# Reading the interface between a nanobody and a cysteine desulfurase

The starting design was a 126-residue nanobody (VHH) that sat against the C-terminal region of its target, a cysteine desulfurase from Lactobacillaceae. The target sequence may represent a single domain of that protein. All structures and binding changes described here came from a computational model of the interface, and none was measured.

Target sequence: MAYSKETTLKGDTVTYTLSPAAKKFALKDVGFNETKRGNFVLERGLDPDSPYNPKVTLKITVDADLTGFWMKALTSNGLHEVNIFELPESKGMVEQFRYNMNAMIERDILMPVAD

Starting nanobody: QVQLQESGGGLVQAGGSLRLSCAASGNIKYISATGWYRQAPGKERELVASIKSNGRTKYADSVKGRFTISRDNAKNTVYLQMNSLKPEDTAVYYCAAKVLPLGGGYGTDYRYTVYWGQGTQVTVSS

Predicted starting complex, target first:
């Protein structure tokens, strides 16, 4: 998957950009784990009622230089991208997604970008 | 909830310069774009310049090359440097910010809210 400065989740109307103020310690504080290559990966279930066995997982990867990221909502096996905005349970999943995005904004990791 | 305070307006001779400031407070991390608009008497409010959180800028054709928008993140302030001012630039200048609302949204109903400052008068004399 290609890193970018900006990402819009499938079906979303809000674009997010990586903050120029982003710091490695802030990534770790919000739950990213550093890989052997120095990239940072976060995986979070989006199912509000099943946090231990989610059907949909948010995956975010930030490159080692903190210059780019990618973000997707995936099936639990990681094989298929999911449009959480069109699911029957979309309200709860979208709220979990926005909670994660707001946590990233509060820690100066991401910023919203107007169209 | 964002509050915007403009300053820097006033009376200036044609050919002169002014710098407008728009200081933001409140939920400033959720600002996605800030812009300057102006409204002359009897005219509709028009976009002058905008700057997105990613740094991209946009200008009205009438001000390109004369006006520059910039942002100082440490001060949470957006500036409009206005050079080579003309009498046609006379207007009330308003700062506006597009802000992502706090809390969860649902699907396509999740929208930016626009907050406006009170405006500052710019008058360019011949």
């Amino acid at each position: 998957m290609a890193y970018s400065k900006e990402t819009t989740l499938k079906g979303d109307t809000v674009t997010y950009t990586l903050s120029p103020a982003a710091k490695k310690f802030a990534l770790k504080d919000v739950g990213f784990n550093e890989t052997k290559r120095g990239n940072f990966v976060l995986e979070r279930g989006l199912d509000p009622d099943s946090p231990y066995n989610p059907k949909v997982t948010l995956k975010i990867t930030v490159d080692a230089d903190l210059t780019g990221f990618w973000m997707k909502a995936l099936t639990s096996n990681g094989l298929h991208e999911v449009n959480i905005f069109e699911l029957p349970e979309s309200k709860g999943m979208v709220e979990q997604f926005r909670y994660n995005m707001n946590a990233m904004i509060e820690r100066d990791i991401l910023m919203p970008v107007a169209d | 909830q964002v509050q915007l305070q403009e300053s820097g307006g006033g009376l200036v001779q044609a050919g002169g310069s002014l710098r407008l400031s728009c200081a933001a407070s409140g939920n400033i991390k959720y600002i996605s774009a800030t812009g300057w608009y102006r409204q002359a008497p009897g005219k509709e409010r028009e976009l002058v310049a905008s700057i997105k959180s990613n740094g991209r800028t946009k200008y009205a054709d009438s001000v390109k090359g004369r006006f520059t928008i910039s942002r100082d993140n440490a001060k949470n302030t957006v500036y409009l440097q206005m050079n080579s001012l003309k009498p046609e630039d006379t207007a009330v200048y308003y700062c506006a910010a597009k802000v992502l609302p706090l809390g969860g949204g649902y699907g396509t109903d999740y929208r930016y809210t626009v907050y406006w400052g009170q405006g500052t008068q710019v008058t360019v004399s011949s």

Residues are numbered sequentially along each chain, without an antibody numbering scheme.

All three binding loops met the target. In CDR1, the binder's K29 and Y30 rested against target helix residues I105 and E106, and K29 formed a salt bridge with target D108. Binder S32 lay along target P112, V113 and A114, in the C-terminal tail. In CDR2, K52 and S53 hydrogen-bonded to the backbone of that tail, while N54 reached target E6. In CDR3, L100 touched target V14 and P112, Y110 touched target V14 and R98, and Y112 lay against target A114 and hydrogen-bonded to the backbone of target V113.

Each variant was made from the best design so far, called the baseline, and compared with it.

## The middle of CDR3

The first variant changed G to F at position 104, where the binder's glycine had no lasting contact with the target. The mutation made the nanobody bind about the same in the prediction, and it was not kept. The new ring lay against target R98 and Y99, and binder Y110 gained a backbone hydrogen bond to target T13, but binder K29 lost its contact with target I105. The gains may have been offset by that loss or by the cost of replacing a flexible glycine.

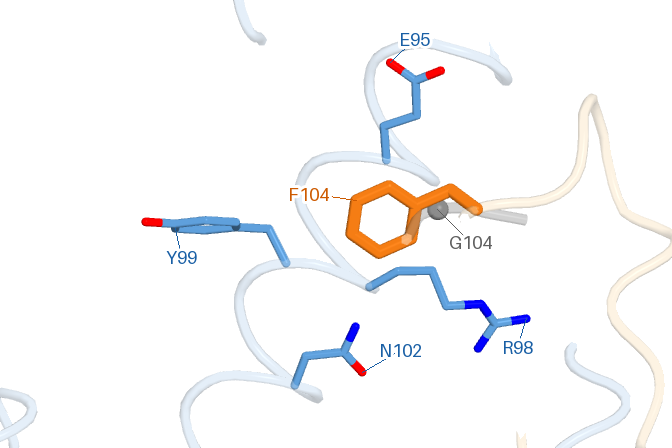
G to F at binder position 104, with the old residue in gray, the new side chain in orange and target E95, R98, Y99 and N102 in blue. Dashes in these pictures mark polar contacts in a single prediction; only those that persist from model to model count as bonds in the text.

The next mutation was G to S at position 105, another CDR3 glycine without a stable target contact. As far as predicted binding went, it was beneficial, and this variant became the baseline. The serine made no stable contact either, so the contacts did not explain the gain. Serine allows fewer backbone conformations than glycine and may have steadied the loop.

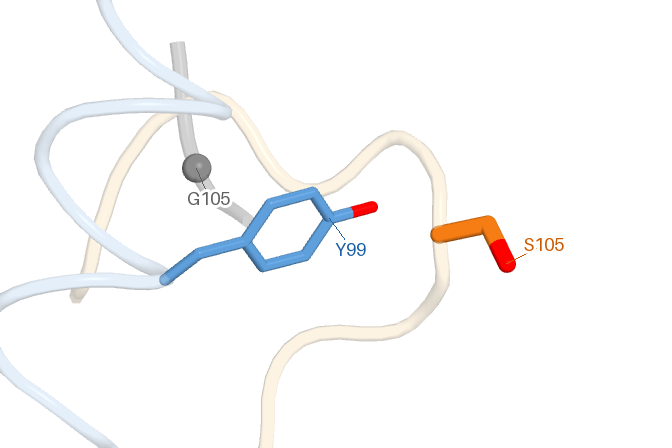
G to S at position 105 near target Y99, with the old binder superimposed on the new pose.

L to D at position 102 was then tried, replacing a CDR3 leucine that had no regular partner on the target. Binding dropped sharply, according to the model, and the leucine stayed. The variant could not be placed on the target with confidence, leaving no new contacts to inspect. An added negative charge near target E106 may have been unfavorable, or the leucine may have helped shape the loop.

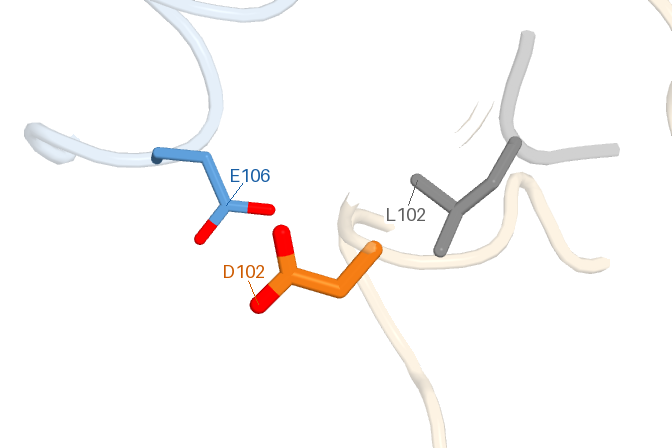
L to D at position 102 near target E106, with the variant superimposed on the earlier design's pose.

Another variant combined L to M at position 100, S to I at position 105 and D to Y at position 109. Of these CDR3 residues, only L100 had consistently touched the target, at V14 and P112. The combination was a probable impairment, and a large one, so it was set aside. No reliable binding arrangement emerged. Altered packing at position 100 or extra bulk in the loop could have been responsible, but the effects could not be separated.

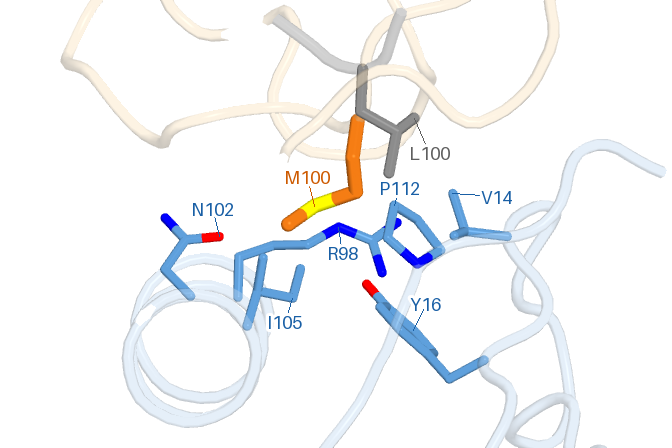
L to M at position 100, with target residues including V14, Y16, I105 and P112.

## The target's tail and the loops around it

The following variant carried S to N at position 32, S to A at position 105 and T to S at position 108. In CDR1, S32 had lain along target P112, V113 and A114. In CDR3, S105 had no settled contact and T108 only grazed target F85. When these mutations were introduced into the baseline, predicted binding declined steeply, and none was retained. The model found no convincing way to seat the nanobody. Asparagine may have crowded the tail, although the CDR3 changes could also have contributed.

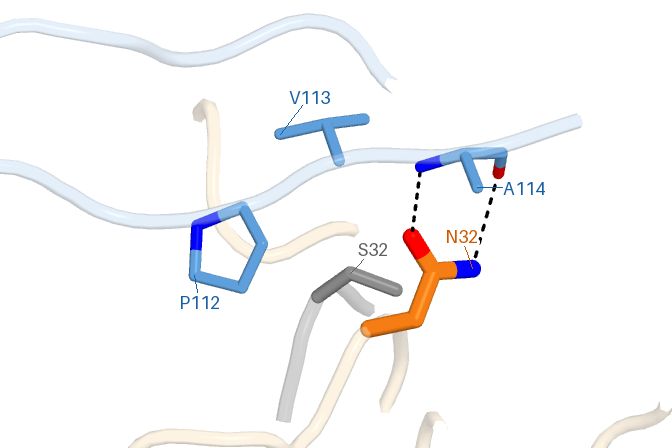
S to N at position 32, with target P112, V113 and A114.

Next came S to A at position 32 alone, changing the same serine beside target P112, V113 and A114. It made the nanobody bind better in the model and was carried forward. Alanine kept those contacts and added a hydrogen bond between its own backbone and that of target A114. Binder K52 exchanged its hydrogen bond to the A114 backbone for a salt bridge with target D115, and binder K98 gained a hydrogen bond to the D115 backbone. Removing the hydroxyl probably let the tail settle more snugly, which illustrates how a smaller side chain can encourage bonds that it cannot make itself.

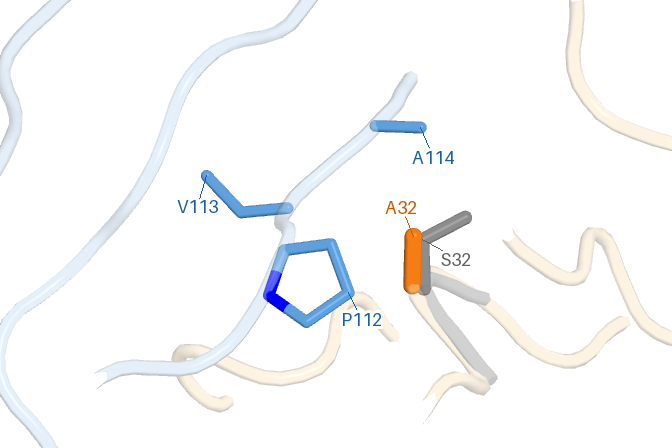
S to A at position 32, with target P112, V113 and A114.

The mutation K to S at position 98 replaced the CDR3 lysine that now bonded to the backbone of target D115. For computed binding it was detrimental, and the lysine was retained. Serine made no persistent target contact, and binder K52 also lost its packing and salt bridge with D115. The long, positively charged side chain at position 98 apparently helped hold the acidic end of the target in place.

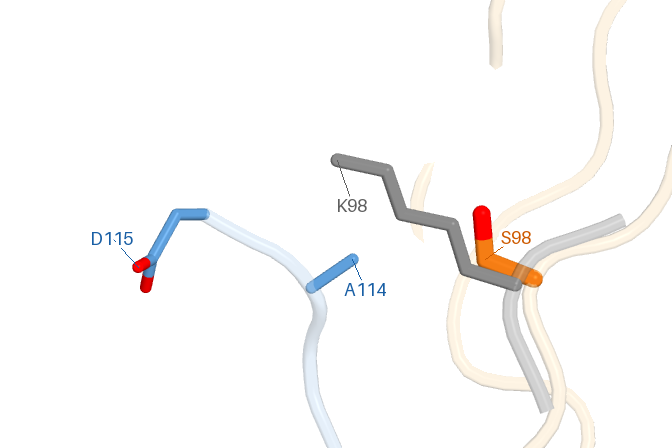
K to S at position 98, with target A114 and D115.

K to Y at position 29, K to M at position 52 and K to W at position 98 were tried together. Binder K29 had bonded to target D108 and the backbone of target E106, while K52 and K98 had both engaged target D115. Modelled binding dropped greatly, and the baseline stood. The complex was too uncertain to interpret. Removing three positive charges that faced acidic residues was a plausible cause, as was the added aromatic bulk, but no single mutation could be blamed.

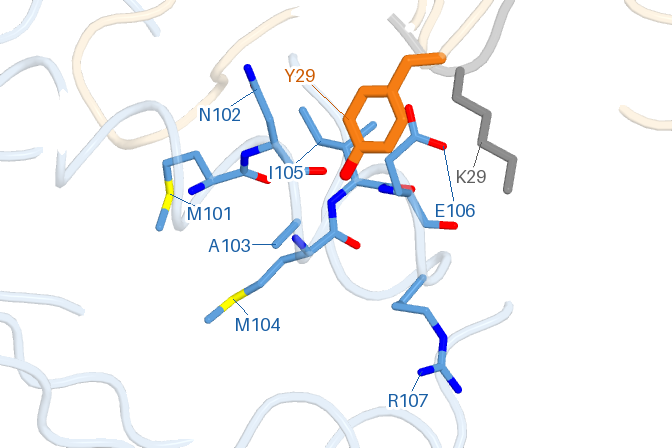
K to Y at position 29 beside target residues M101 through R107, with the variant superimposed on the earlier design's pose.

G to F at position 104 was then made again, this time in a binder carrying A32 and S105. The glycine still had no stable target contact. The prediction was a severe impairment, and the mutation was discarded. With no dependable pose, the cause remained unclear, though the loop may have needed the flexibility of G104 more once its neighbor was serine. The same mutation had been neutral in the starting design, so its effect depended on the surrounding sequence.

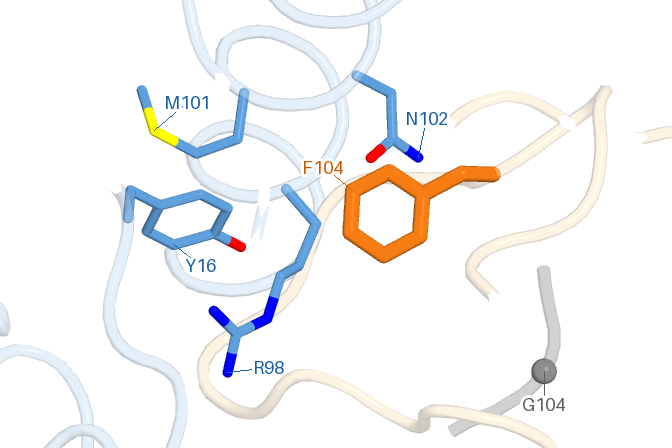
G to F at position 104 near target Y16, R98, M101 and N102, with the variant superimposed on the earlier design's pose.

The next variant joined S to L at position 53 with L to M at position 100 and L to Q at position 102. In CDR2, S53 had touched target M111 and hydrogen-bonded to the backbone of target P112. In CDR3, L100 had rested on target V14 and P112, and L102 had brushed target N102. With these mutations in the baseline, predicted binding declined heavily, and they were dropped. The nanobody's placement became uncertain. Losing the serine hydroxyl could have mattered, but this variant did not distinguish that from the CDR3 changes.

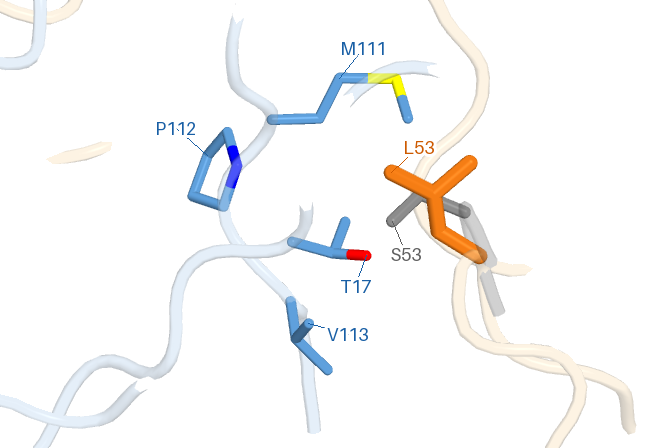
S to L at position 53, with target T17, M111, P112 and V113.

## Side chains facing target M111 to D115

A further variant combined A to V at position 33, K to T at position 52 and T to R at position 108. Binder A33, in CDR1, had made only glancing contact with target A114. K52 had lain along target V113 to D115, forming a salt bridge with D115, and T108 had rested against target F85. Together the mutations made the nanobody bind better in the prediction, and all three entered the baseline.

V33 now sat against target A114, T52 touched only target V113, and R108 had no consistent contact. Binder R56 formed a salt bridge with target D115, while binder N54 left target V113 to touch and hydrogen-bond with target T17. Fuller packing at A114 and a rearranged CDR2 may have outweighed the loss of the lysine, although no mutation could be credited individually.

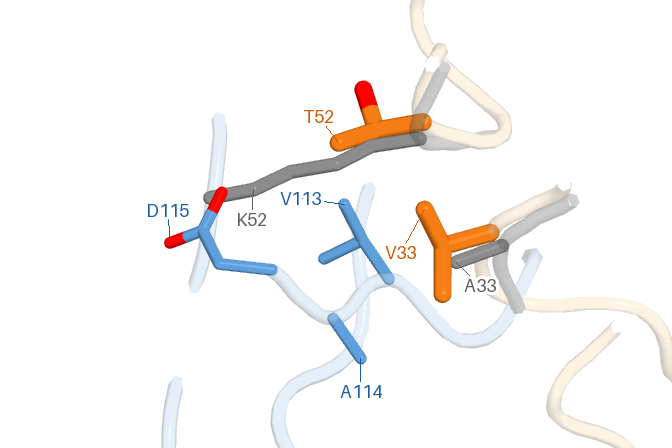
K to T at position 52 and A to V at position 33, with target V113, A114 and D115.

The mutation Y to K at position 112 replaced a CDR3 tyrosine that lay across target P112 and A114. In terms of predicted binding it was strongly detrimental, and it was not adopted. Lysine kept only the A114 contact. Binder N54 returned to target V113 and lost its hydrogen bond to target T17, while binder S53 and Y106 lost contact with target M111 and E95, respectively. Aromatic rings fit well against proline, and a flexible, charged chain was probably a poor substitute.

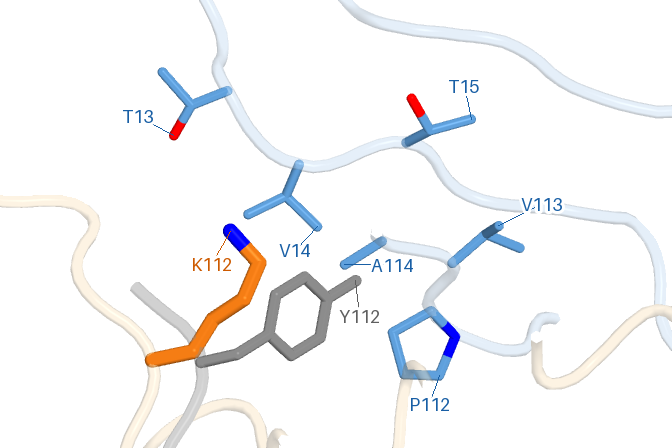
Y to K at binder position 112, with target residues including V14, P112, V113 and A114.

T to F at position 52 was tried next, at the CDR2 threonine that touched target V113. Binding dropped in the model, and threonine remained. The ring lay against target A114 and D115. Binder N54 and Y112 gained interactions with target V113, but binder A32 lost its backbone bond to target A114, and N54 parted from target T17. Since the long but flexible lysine had coexisted with that backbone bond, the likely difficulty was the ring's rigid bulk.

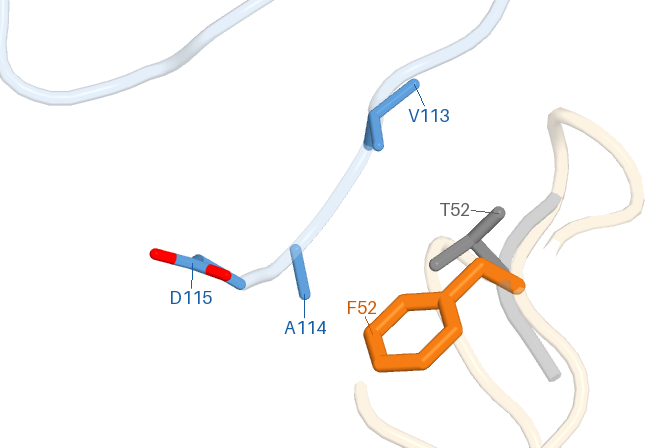
T to F at position 52, with target V113, A114 and D115.

S to L at position 53 was then made alone, replacing the serine that touched target M111 and bonded to the backbone of target P112. When it was introduced, computed binding declined sharply, and the baseline was unchanged. Leucine still touched M111, but the hydrogen bond was gone. So were the backbone bond from binder A32 to target A114 and the salt bridge from binder R56 to target D115. The small polar serine appeared to align the tail in a way that a larger hydrophobic residue could not.

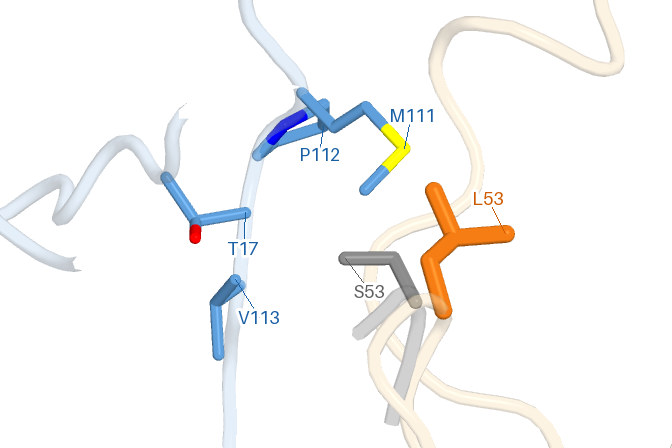
S to L at position 53, beside target T17, M111, P112 and V113.

The mutation A to I at position 32 changed the alanine that lay along target P112 to A114 and shared a backbone bond with A114. It made the nanobody bind far worse in the prediction and was not kept. Isoleucine touched the same residues but lost the backbone bond. In CDR2, T52 lost target V113, S53 lost target M111 and N54 lost its hydrogen bond to target T17. New contacts from binder N54, S105 and R108 to target V113, E95 and F85, respectively, did not compensate. The branched side chain probably wedged the tail away.

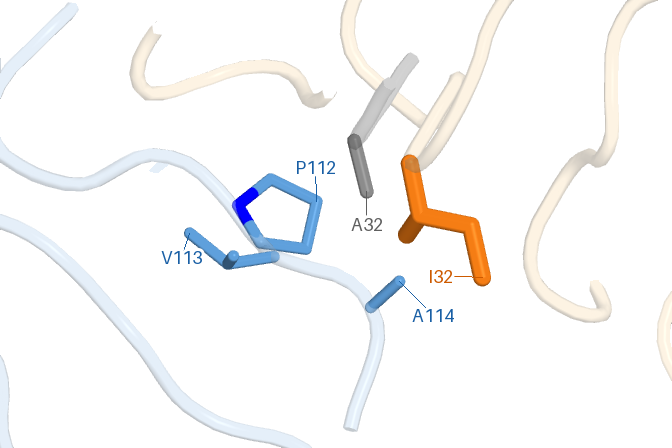
A to I at position 32, with target P112, V113 and A114.

Y to E at position 112 replaced the binder tyrosine resting on target P112 and A114. It made the nanobody bind much worse, according to the model, and the tyrosine stayed. Glutamate lost P112 and scarcely reached A114, while binder N54 regained target V113. Because both a positive and a negative replacement fared badly, loss of the ring was a likelier explanation than the sign of the charge.

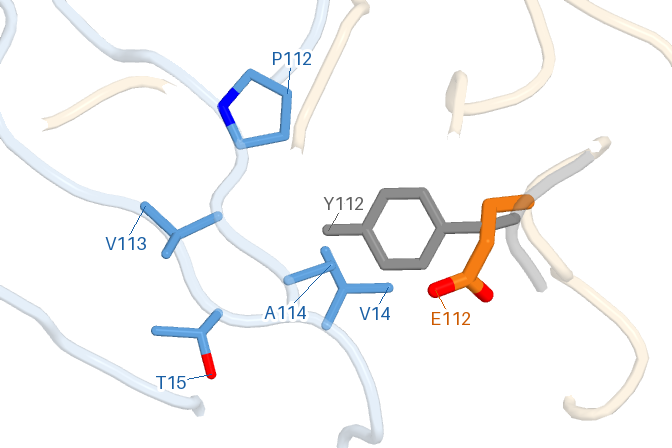
Y to E at binder position 112, with target V14, T15, P112, V113 and A114.

## The interface as a whole

The best design carried S to A at position 32, A to V at position 33, K to T at position 52, G to S at position 105 and T to R at position 108. It was predicted to bind far better than the starting nanobody, and its interface was modelled with confidence.

Final nanobody: QVQLQESGGGLVQAGGSLRLSCAASGNIKYIAVTGWYRQAPGKERELVASITSNGRTKYADSVKGRFTISRDNAKNTVYLQMNSLKPEDTAVYYCAAKVLPLGGSYGRDYRYTVYWGQGTQVTVSS

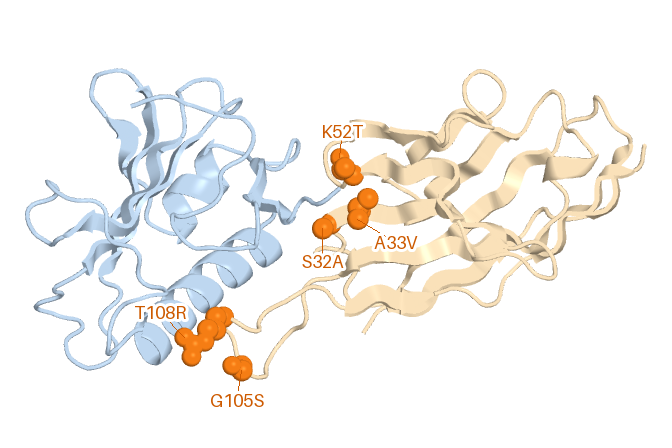
The final complex, with the target in pale blue, the binder in pale orange and the side chains that differ from the start as orange spheres.

The predictions favored a binder that fitted closely around the target's tail, from M111 to D115, and hydrogen-bonded to its backbone. The clearest preferences on the binder were a small alanine at position 32, a hydrogen-bonding serine at 53, a long, positive lysine at 98 and an aromatic tyrosine at 112. Valine at 33 and threonine at 52 suited the same surface, with binder R56 pairing with target D115, although they were favored only as part of a combination. Serine at 105 helped without a lasting contact.

Around this core, binder K29 supplied a positive charge for target D108, and binder N54 supplied hydrogen bonds to target E6 and T17. Binder Y30, L100, Y106 and Y110 laid aromatic or hydrophobic surfaces against the target's helix, V14 and P112. None of these was mutated alone, so their roles rested mainly on the modelled contacts.

The predictions argued against bulk at binder positions 32 and 53, a rigid ring at 52, a short side chain at 98, aspartate at 102 and charged replacements at 112. They also disfavored phenylalanine at 104 once A32 and S105 were present, showing that a loop residue without a target contact was not necessarily free to change.